Minibinder mutants against an eCIS core domain-containing protein

The target is an eCIS core domain-containing protein from Bacteroidota, possibly a single domain of it.

Target sequence: MNYFRIKENSFIARLAAGKLRAKNVAMVIGRTIYLYGVTSPAFLADEHWVRHELKHIEQYQRYGVLKFLFKYLVQSIKHGYYNNPLEKEARAAENDAAILARFVLKPKDQGQV

Starting binder sequence: MFEYDEDAENDEEKEKLAERIEKRFEEIEAIAENGELTKEDLFDASSLFLYAGKLYKKVKNGDPELREFVRKLLKKILIFNIQNVAAPR

Predicted starting complex, target first:
């Protein structure tokens, strides 16, 4: 069984939110989904959004953290954010009803902010 | 174009590689502050992230001062790439 974690009020997600001019951001590194502008319950209620981010976790596991981030950066330069093949795959996964069943949310710890 | 030395074996060679990565990154930071980054600069920033990450794996169980220097450098390069490479233009 695969797993993921959530961290709220993340500095690194805040940086991405500013650049994207987005009010709510979720950013995946490894197995952790970093949130800015949205609470864990609100994020989890948006199942398409959750599926999207879980696909990025699967991509991290496929390539490894360092290689995935490098590939993501290169593909973003070549194709732009929207047409990045890694983002296209994650958007397609929003309709994957099975992906949630492949993951368990690790319990929220008290130090997460 | 920056050339990564896959064969850096001792701490002196690793330190020199870290300094070369830092120097090129500082050049890219200066370009970003004073002008427009070219596509080549963006590919270099992405490559520097990869190279700093590879170097960190080589130094993380070694000399504490070199490890910390590379860790901080890697973090700075990651943040730069998030702000300047990953976001839509």
């Amino acid at each position: 069984m695969n797993y993921f974690r959530i961290k709220e009020n993340s500095f690194i997600a805040r940086l991405a939110a500013g650049k994207l001019r987005a009010k709510n951001v979720a950013m995946v590194i490894g197995r952790t989904i970093y949130l800015y502008g949205v609470t864990s319950p609100a994020f989890l209620a948006d199942e398409h959004w959750v599926r999207h981010e879980l696909k990025h976790i699967e991509q991290y596991q496929r390539y490894g953290v360092l290689k995935f981030l490098f590939k993501y950066l290169v593909q973003s330069i070549k194709h732009g954010y929207y047409n990045n093949p890694l983002e296209k795959e994650a958007r397609a996964a929003e309709n994957d009803a099975a992906i949630l069943a492949r993951f368990v949310l690790k319990p929220k710890d008290q130090g997460q902010v | 174009m920056f050339e990564y030395d896959e064969d850096a074996e001792n701490d002196e060679e690793k330190e020199k590689l870290a300094e070369r990565i830092e120097k090129r990154f500082e050049e890219i930071e200066a370009i970003a502050e004073n002008g427009e980054l070219t596509k080549e600069d963006l590919f270099d920033a992405s490559s520097l992230f990869l190279y700093a990450g590879k170097l960190y794996k080589k130094v993380k169980n070694g000399d504490p001062e070199l490890r910390e220097f590379v860790r901080k450098l890697l973090k700075k390069i990651l943040i730069f790439n998030i702000q300047n490479v990953a976001a839509p233009r």

All structures and binding effects described here are computed predictions, and none is an experimental measurement.

Mutant 1. K39L + A87M sharply reduces predicted binding relative to the starting design, which is the first incumbent. In that design, Lys39 in the binder's second helix lies against target Ile77, and Ala87 in its C-terminal loop touches target Lys19. Both replacements are hydrophobic and might seem suited to such contacts, but the mutant cannot be placed reliably on the target. With no new contacts to read, the loss cannot be assigned to either mutation.

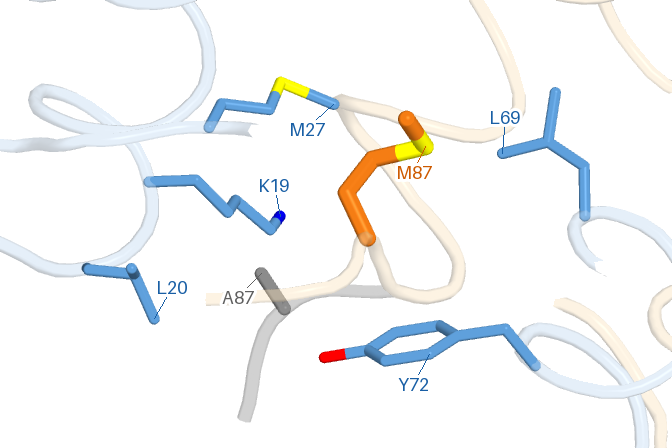
A87M near target Lys19, Leu20, Met27, Leu69 and Tyr72, with the mutant laid onto the earlier pose; the old side chain is gray, the new one orange and target residues blue. Throughout, dashed lines are the polar contacts of just the one model drawn; only those that persist from model to model count as bonds in the text.

Mutant 2. With F43W + L50Q, predicted affinity decreases steeply. Both positions are in the binder's second helix, where Phe43 covers target Ile77 and Lys78, and Leu50 meets target Leu66 and Phe70. The mutant has no dependable bound arrangement. A larger ring at 43 may fit poorly, or a polar amide at 50 may be a poor partner for two nonpolar side chains.

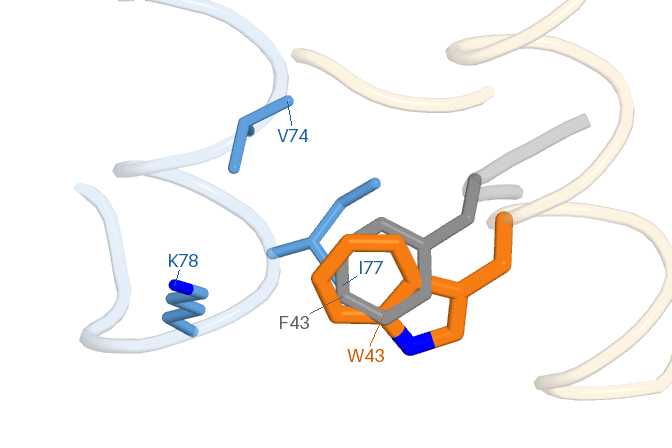
F43W with target Val74, Ile77 and Lys78.

Mutant 3. L42I is predicted to diminish binding greatly. Leu42, also in the binder's second helix, rests on target Ile77, and the model becomes unsure of the complex once it is replaced. Isoleucine has the same size and similar hydrophobicity but branches closer to the backbone, which suggests that side-chain shape matters here.

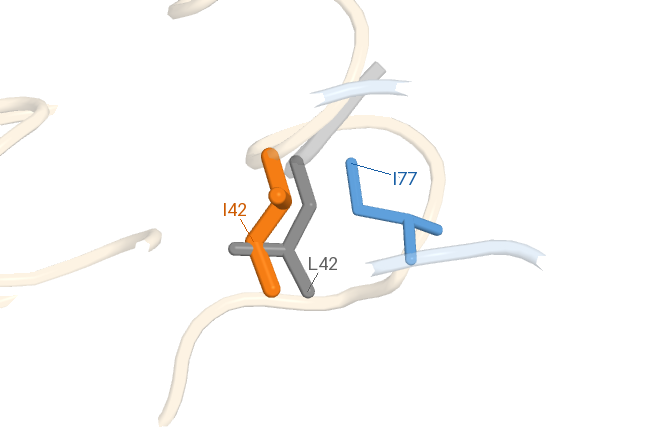
L42I beside target Ile77.

Mutant 4. For K39P + V85T, predicted binding is much weaker. Binder Lys39 and Val85, the latter in the third helix, both contact target Ile77, and Val85 also reaches target Leu73. No trustworthy pose emerges. Proline removes a backbone hydrogen-bond donor, while threonine puts a hydroxyl where valine offered a methyl to a nonpolar surface. Either could be costly.

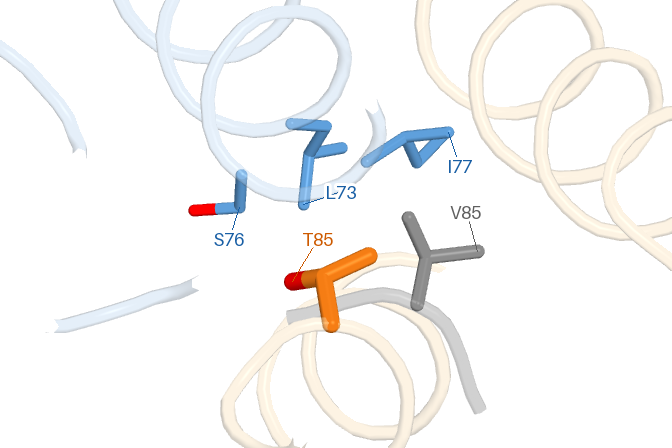
V85T with target Leu73, Ser76 and Ile77.

Mutant 5. L42W reduces predicted binding. The contact of binder Leu42 with target Ile77 gives way to an uncertain complex. The bulky indole may be hard to accommodate, but the loss is smaller than with isoleucine, so volume alone does not explain this position. A preference for leucine's particular shape would fit both results.

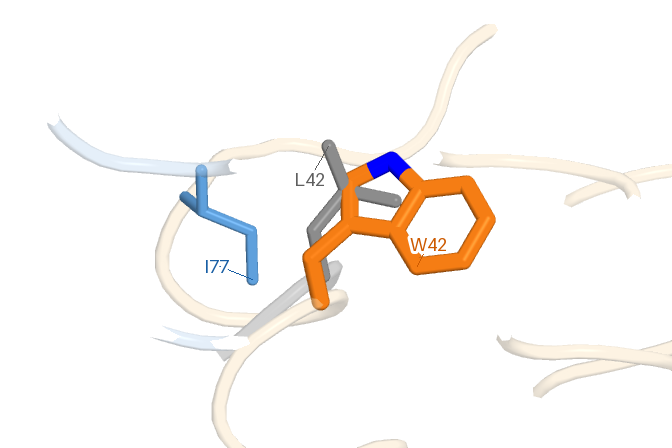
L42W beside target Ile77.

Mutant 6. K39P by itself brings a large decrease in predicted affinity, again without a reliable placement. Proline cannot reproduce the long aliphatic stem that binder Lys39 offers to target Ile77, and it may also disturb the helix. This mutation is enough to account for mutant 4, leaving the effect of V85T unknown.

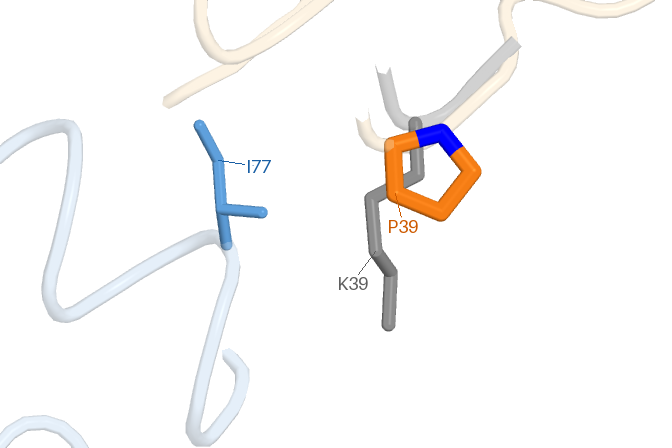
K39P beside target Ile77.

Mutant 7. P88Y improves predicted binding, and the mutant becomes the incumbent. Pro88 in the binder's C-terminal loop had no persistent contact with the target. Tyr88 leans on target Ile77 and makes a main-chain hydrogen bond with the backbone of target Tyr81. Nearby, the backbone of binder Ala86 gains a hydrogen bond to target Ser76. The likely benefit is that a loosely held tail is now anchored by both its side chain and its backbone.

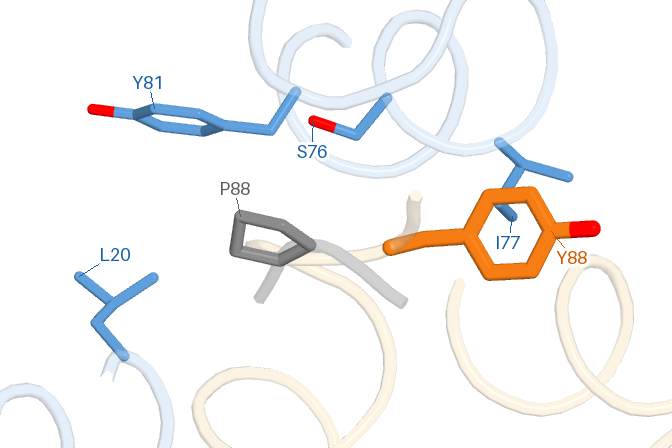
P88Y with target Leu20, Ser76, Ile77 and Tyr81.

Mutant 8. After Y88D, predicted binding is weaker than for the incumbent. Binder Asp88 keeps neither the contact with target Ile77 nor the backbone bond with target Tyr81. Binder Ala86 also loses its bond to target Ser76, and binder Ile82 parts from target Ala16. A short, charged side chain is a poor match for isoleucine, supporting the idea that the tyrosine ring helps hold the tail in this arrangement.

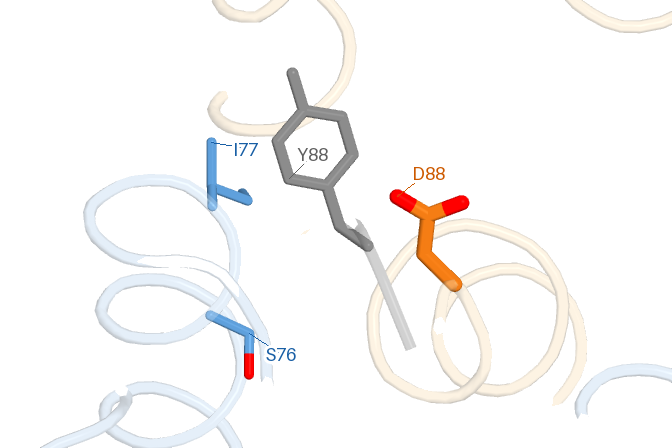
Y88D with target Ser76 and Ile77.

Mutant 9. N81W + R89W strongly reduces predicted binding. Asn81 in the binder's third helix sits against target Leu73, whereas the terminal Arg89 has no lasting target contact in the incumbent. With two tryptophans, the binder's position becomes doubtful. Crowding at the already occupied site beside target Leu73 is plausible, although the two mutations are not separated.

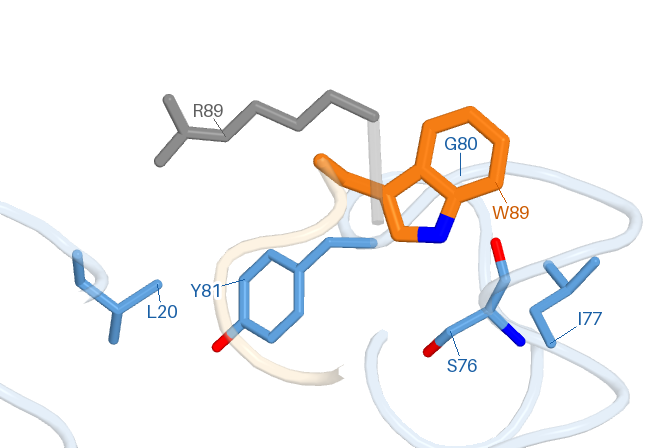
R89W with target Leu20, Ser76, Ile77, Gly80 and Tyr81.

Mutant 10. Under K39M + G53F, predicted affinity decreases markedly. Methionine keeps a long, flexible chain where binder Lys39 meets target Ile77, but removes the charge. Gly53, further along the same binder helix, only grazes target Leu66, and phenylalanine there needs far more room. The modelled complex is too uncertain to show which change is responsible.

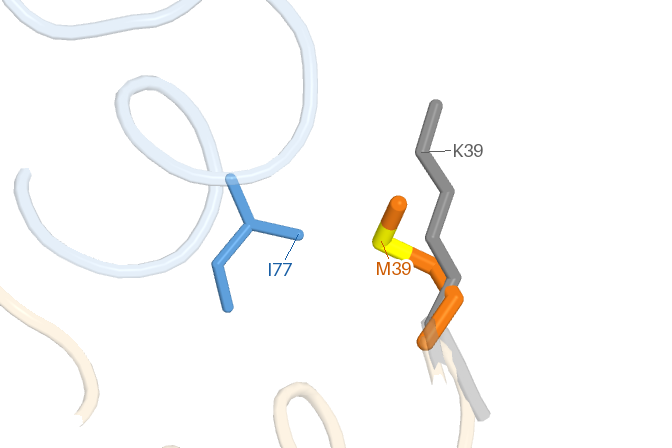
K39M beside target Ile77.

Mutant 11. L50Y + A87I is predicted to boost binding, and both mutations join Tyr88 in the new incumbent. Binder Tyr50 contacts target Leu66 and Phe70, as leucine did, but now presents an aromatic face to them. In the tail, Ala87 touched target Leu20 in the previous incumbent, and Ile87 spans both Leu20 and target Lys19. Each mutation plausibly buries more nonpolar surface, though their individual contributions are unknown.

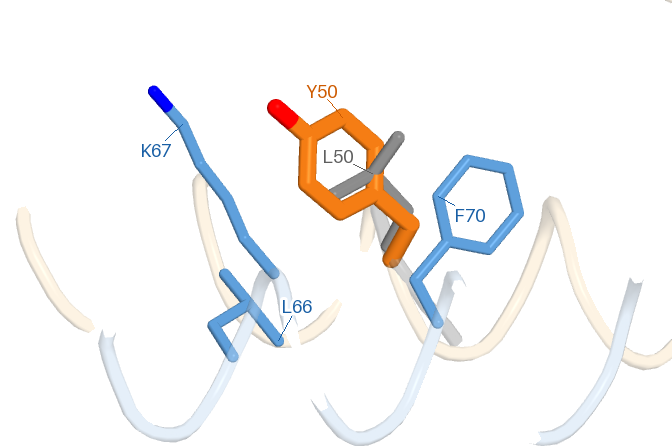
L50Y with target Leu66, Lys67 and Phe70.

Mutant 12. Y50S + N81V makes predicted binding far weaker, and no convincing complex forms in the model. Serine is too short to replace the ring of binder Tyr50 over target Leu66 and Phe70. Valine adds branching near the backbone where binder Asn81 met target Leu73. Together with mutant 2, this is consistent with a need for a sizeable nonpolar surface at 50, but both tests include a second mutation.

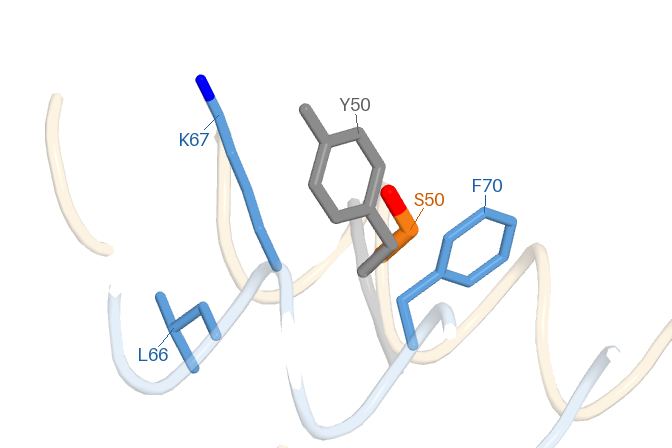
Y50S with target Leu66, Lys67 and Phe70.

Mutant 13. Q83L leaves predicted binding essentially unchanged, so the incumbent stays. Gln83 in the binder's third helix lies along target Lys19, while Leu83 touches target Leu15 instead. One contact is apparently traded for another of similar worth, with no clear gain from the added hydrophobicity.

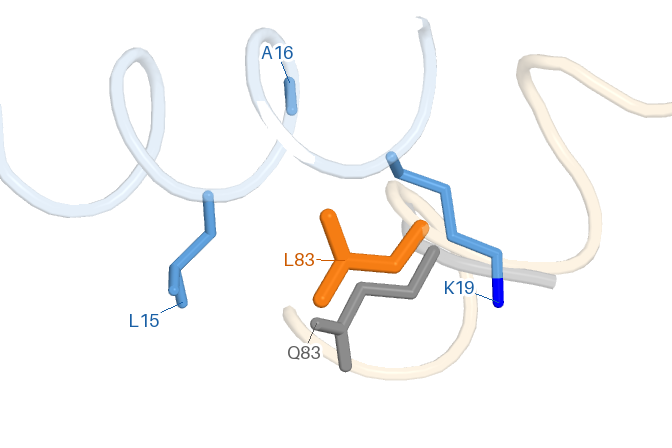
Q83L with target Leu15, Ala16 and Lys19.

Mutant 14. With L42F + R89H, predicted binding is greatly reduced and the docking is unreliable. Binder Leu42 was in contact with target Ile77, whereas binder Arg89 merely brushed target Gly80. The earlier single mutations at 42 make phenylalanine the likelier cause, although an effect of histidine cannot be excluded.

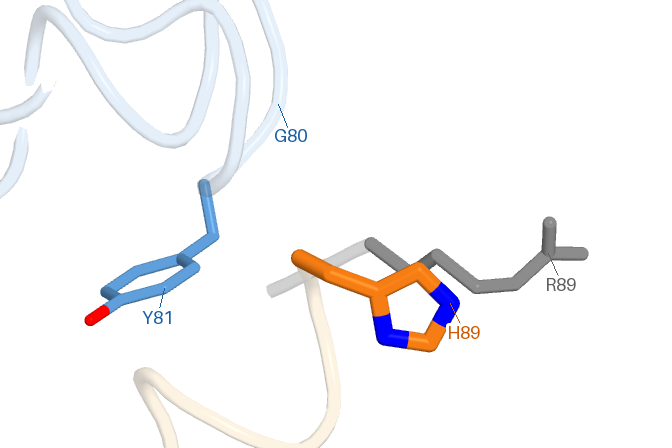
R89H with target Gly80 and Tyr81.

Mutant 15. S46I causes a large decrease in predicted affinity. Ser46, in the middle of the binder's second helix, fits against target Phe70 and Leu73. Ile46 keeps those partners and adds target Val74 and Ile77, but binder Phe43 loses target Lys78 and binder Ile82 loses target Ile12. The larger side chain may act as a wedge that shifts both helices. More hydrophobic contact at one position need not make a better interface.

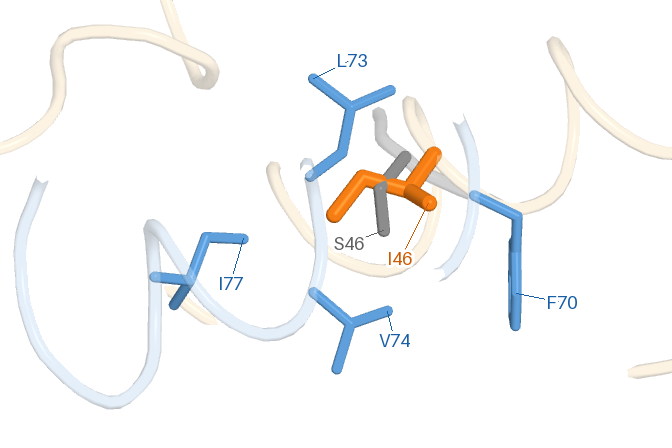
S46I with target Phe70, Leu73, Val74 and Ile77.

Mutant 16. For F49W + Q83W, predicted binding is considerably weaker. In the binder's second helix, Phe49 touches target Leu66, Leu69 and Leu73, and Trp49 adds target Phe70. Binder Trp83 retains the glutamine's contact with target Lys19 and extends to target Leu15 and Gly18. Binder Phe43 also picks up target Val74. These gains do not explain the loss; strain from fitting the larger rings is one possibility.

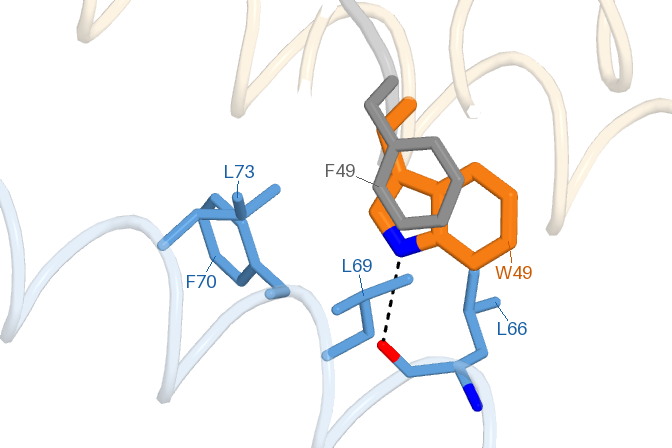
F49W with target Leu66, Leu69, Phe70 and Leu73.

Mutant 17. L78F + Y88P increases predicted affinity, and the mutant takes over as incumbent. Leu78 in the binder's third helix scarcely reached target Ile12, whereas Phe78 engages both Ile12 and target Ile29. The tail moves to a different site. Position 88 gives up target Ile77 and Tyr81, and the restored proline nestles against target Phe68, Leu69 and Tyr72 while forming a backbone-to-backbone hydrogen bond with the target strand at Val28. The backbone of binder Ile87 bonds to target Tyr72, binder Arg89 reaches target Leu20, and binder Phe43 gains target Val74. In exchange, the binder loses the Phe49 contact with target Leu73, the Gln83 contact with target Lys19, and the Ala86 bond to target Ser76. Since Pro88 had no stable partner in the starting design, its new role probably depends on Phe78, Ile87 or Tyr50. Neither mutation here can take the credit alone.

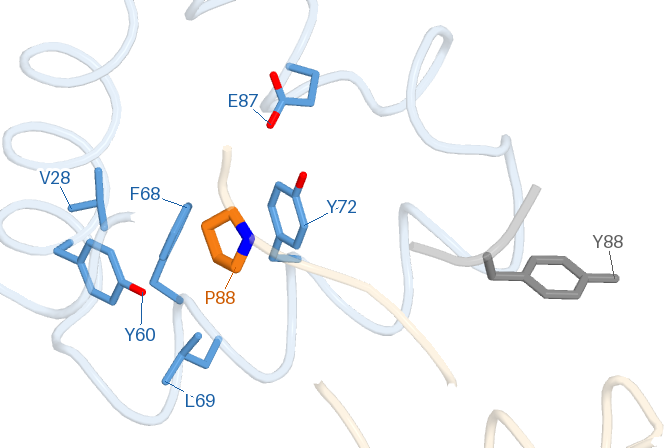
Y88P with target Val28, Tyr60, Phe68, Leu69, Tyr72 and Glu87, with the old binder laid onto the new pose.

Mutant 18. K39R + A86K is predicted to diminish binding severely, and the incumbent is retained. Binder Arg39 preserves the contact with target Ile77 and adds a hydrogen bond to the backbone of target Lys78. In the tail, Ala86 lay against target Tyr72, but Lys86 meets target Leu20 and Tyr81 instead. The backbone of binder Arg89 gains a bond to target His56. The long, charged lysine may unsettle the tail, but the contacts do not clearly account for so large a loss.

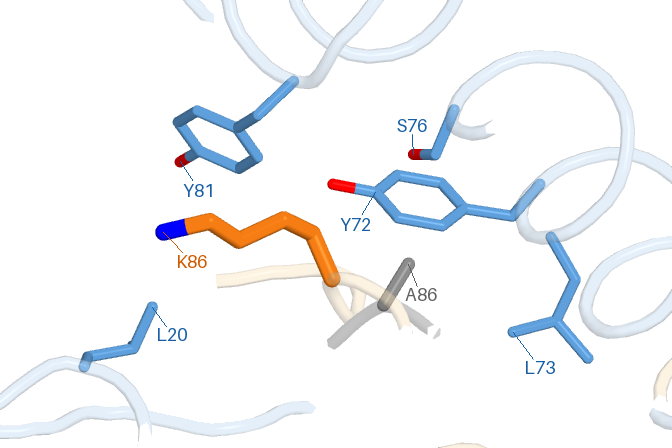
A86K with target Leu20, Tyr72, Leu73, Ser76 and Tyr81.

The best design overall is mutant 17, which carries L50Y + L78F + A87I relative to the start, with position 88 back at proline. Its predicted binding is much stronger than that of the starting design, and its interface is modelled with confidence.

Final binder sequence: MFEYDEDAENDEEKEKLAERIEKRFEEIEAIAENGELTKEDLFDASSLFYYAGKLYKKVKNGDPELREFVRKLLKKIFIFNIQNVAIPR

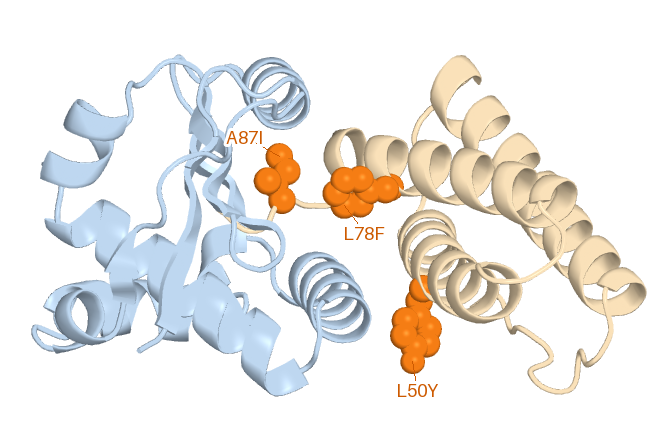
The final complex, with the target pale blue, the binder pale orange and side chains that differ from the start as orange spheres.

The predictions favor a binder that closely fits the target's hydrophobic helical surface from Leu66 to Ile77. Binder Lys39, Leu42, Phe43 and Val85 gather around target Ile77, while a small Ser46 and Asn81 sit against target Leu73. Phe49 and Tyr50 supply aromatic surface near target Leu66, with Tyr50 also covering target Lys67 and Phe70. On the third helix, the large nonpolar Phe78 and Ile82 meet target Ile12 and reach target Ile29 and Ala16, respectively.

The favored tail combines compact nonpolar side chains with backbone hydrogen bonds. Binder Ala86 lies on target Tyr72, Ile87 contacts target Ala16, Leu20 and Met27, and Pro88 sits among target Phe68, Leu69 and Tyr72 while bonding to target Val28. Binder Arg89 contacts target Leu20 and forms hydrogen bonds to target Tyr81 and, through its backbone, His52.

Single mutations argue against proline at binder position 39, isoleucine or tryptophan at 42, isoleucine at 46 and aspartate at 88, while 83 tolerates leucine. Paired mutations suggest, less firmly, avoiding other replacements at 39, glutamine or serine at 50, lysine at 86 and added tryptophans. Overall, the predictions favor keeping the tight fit around target Leu73 and Ile77 and extending contact from its margins and the tail.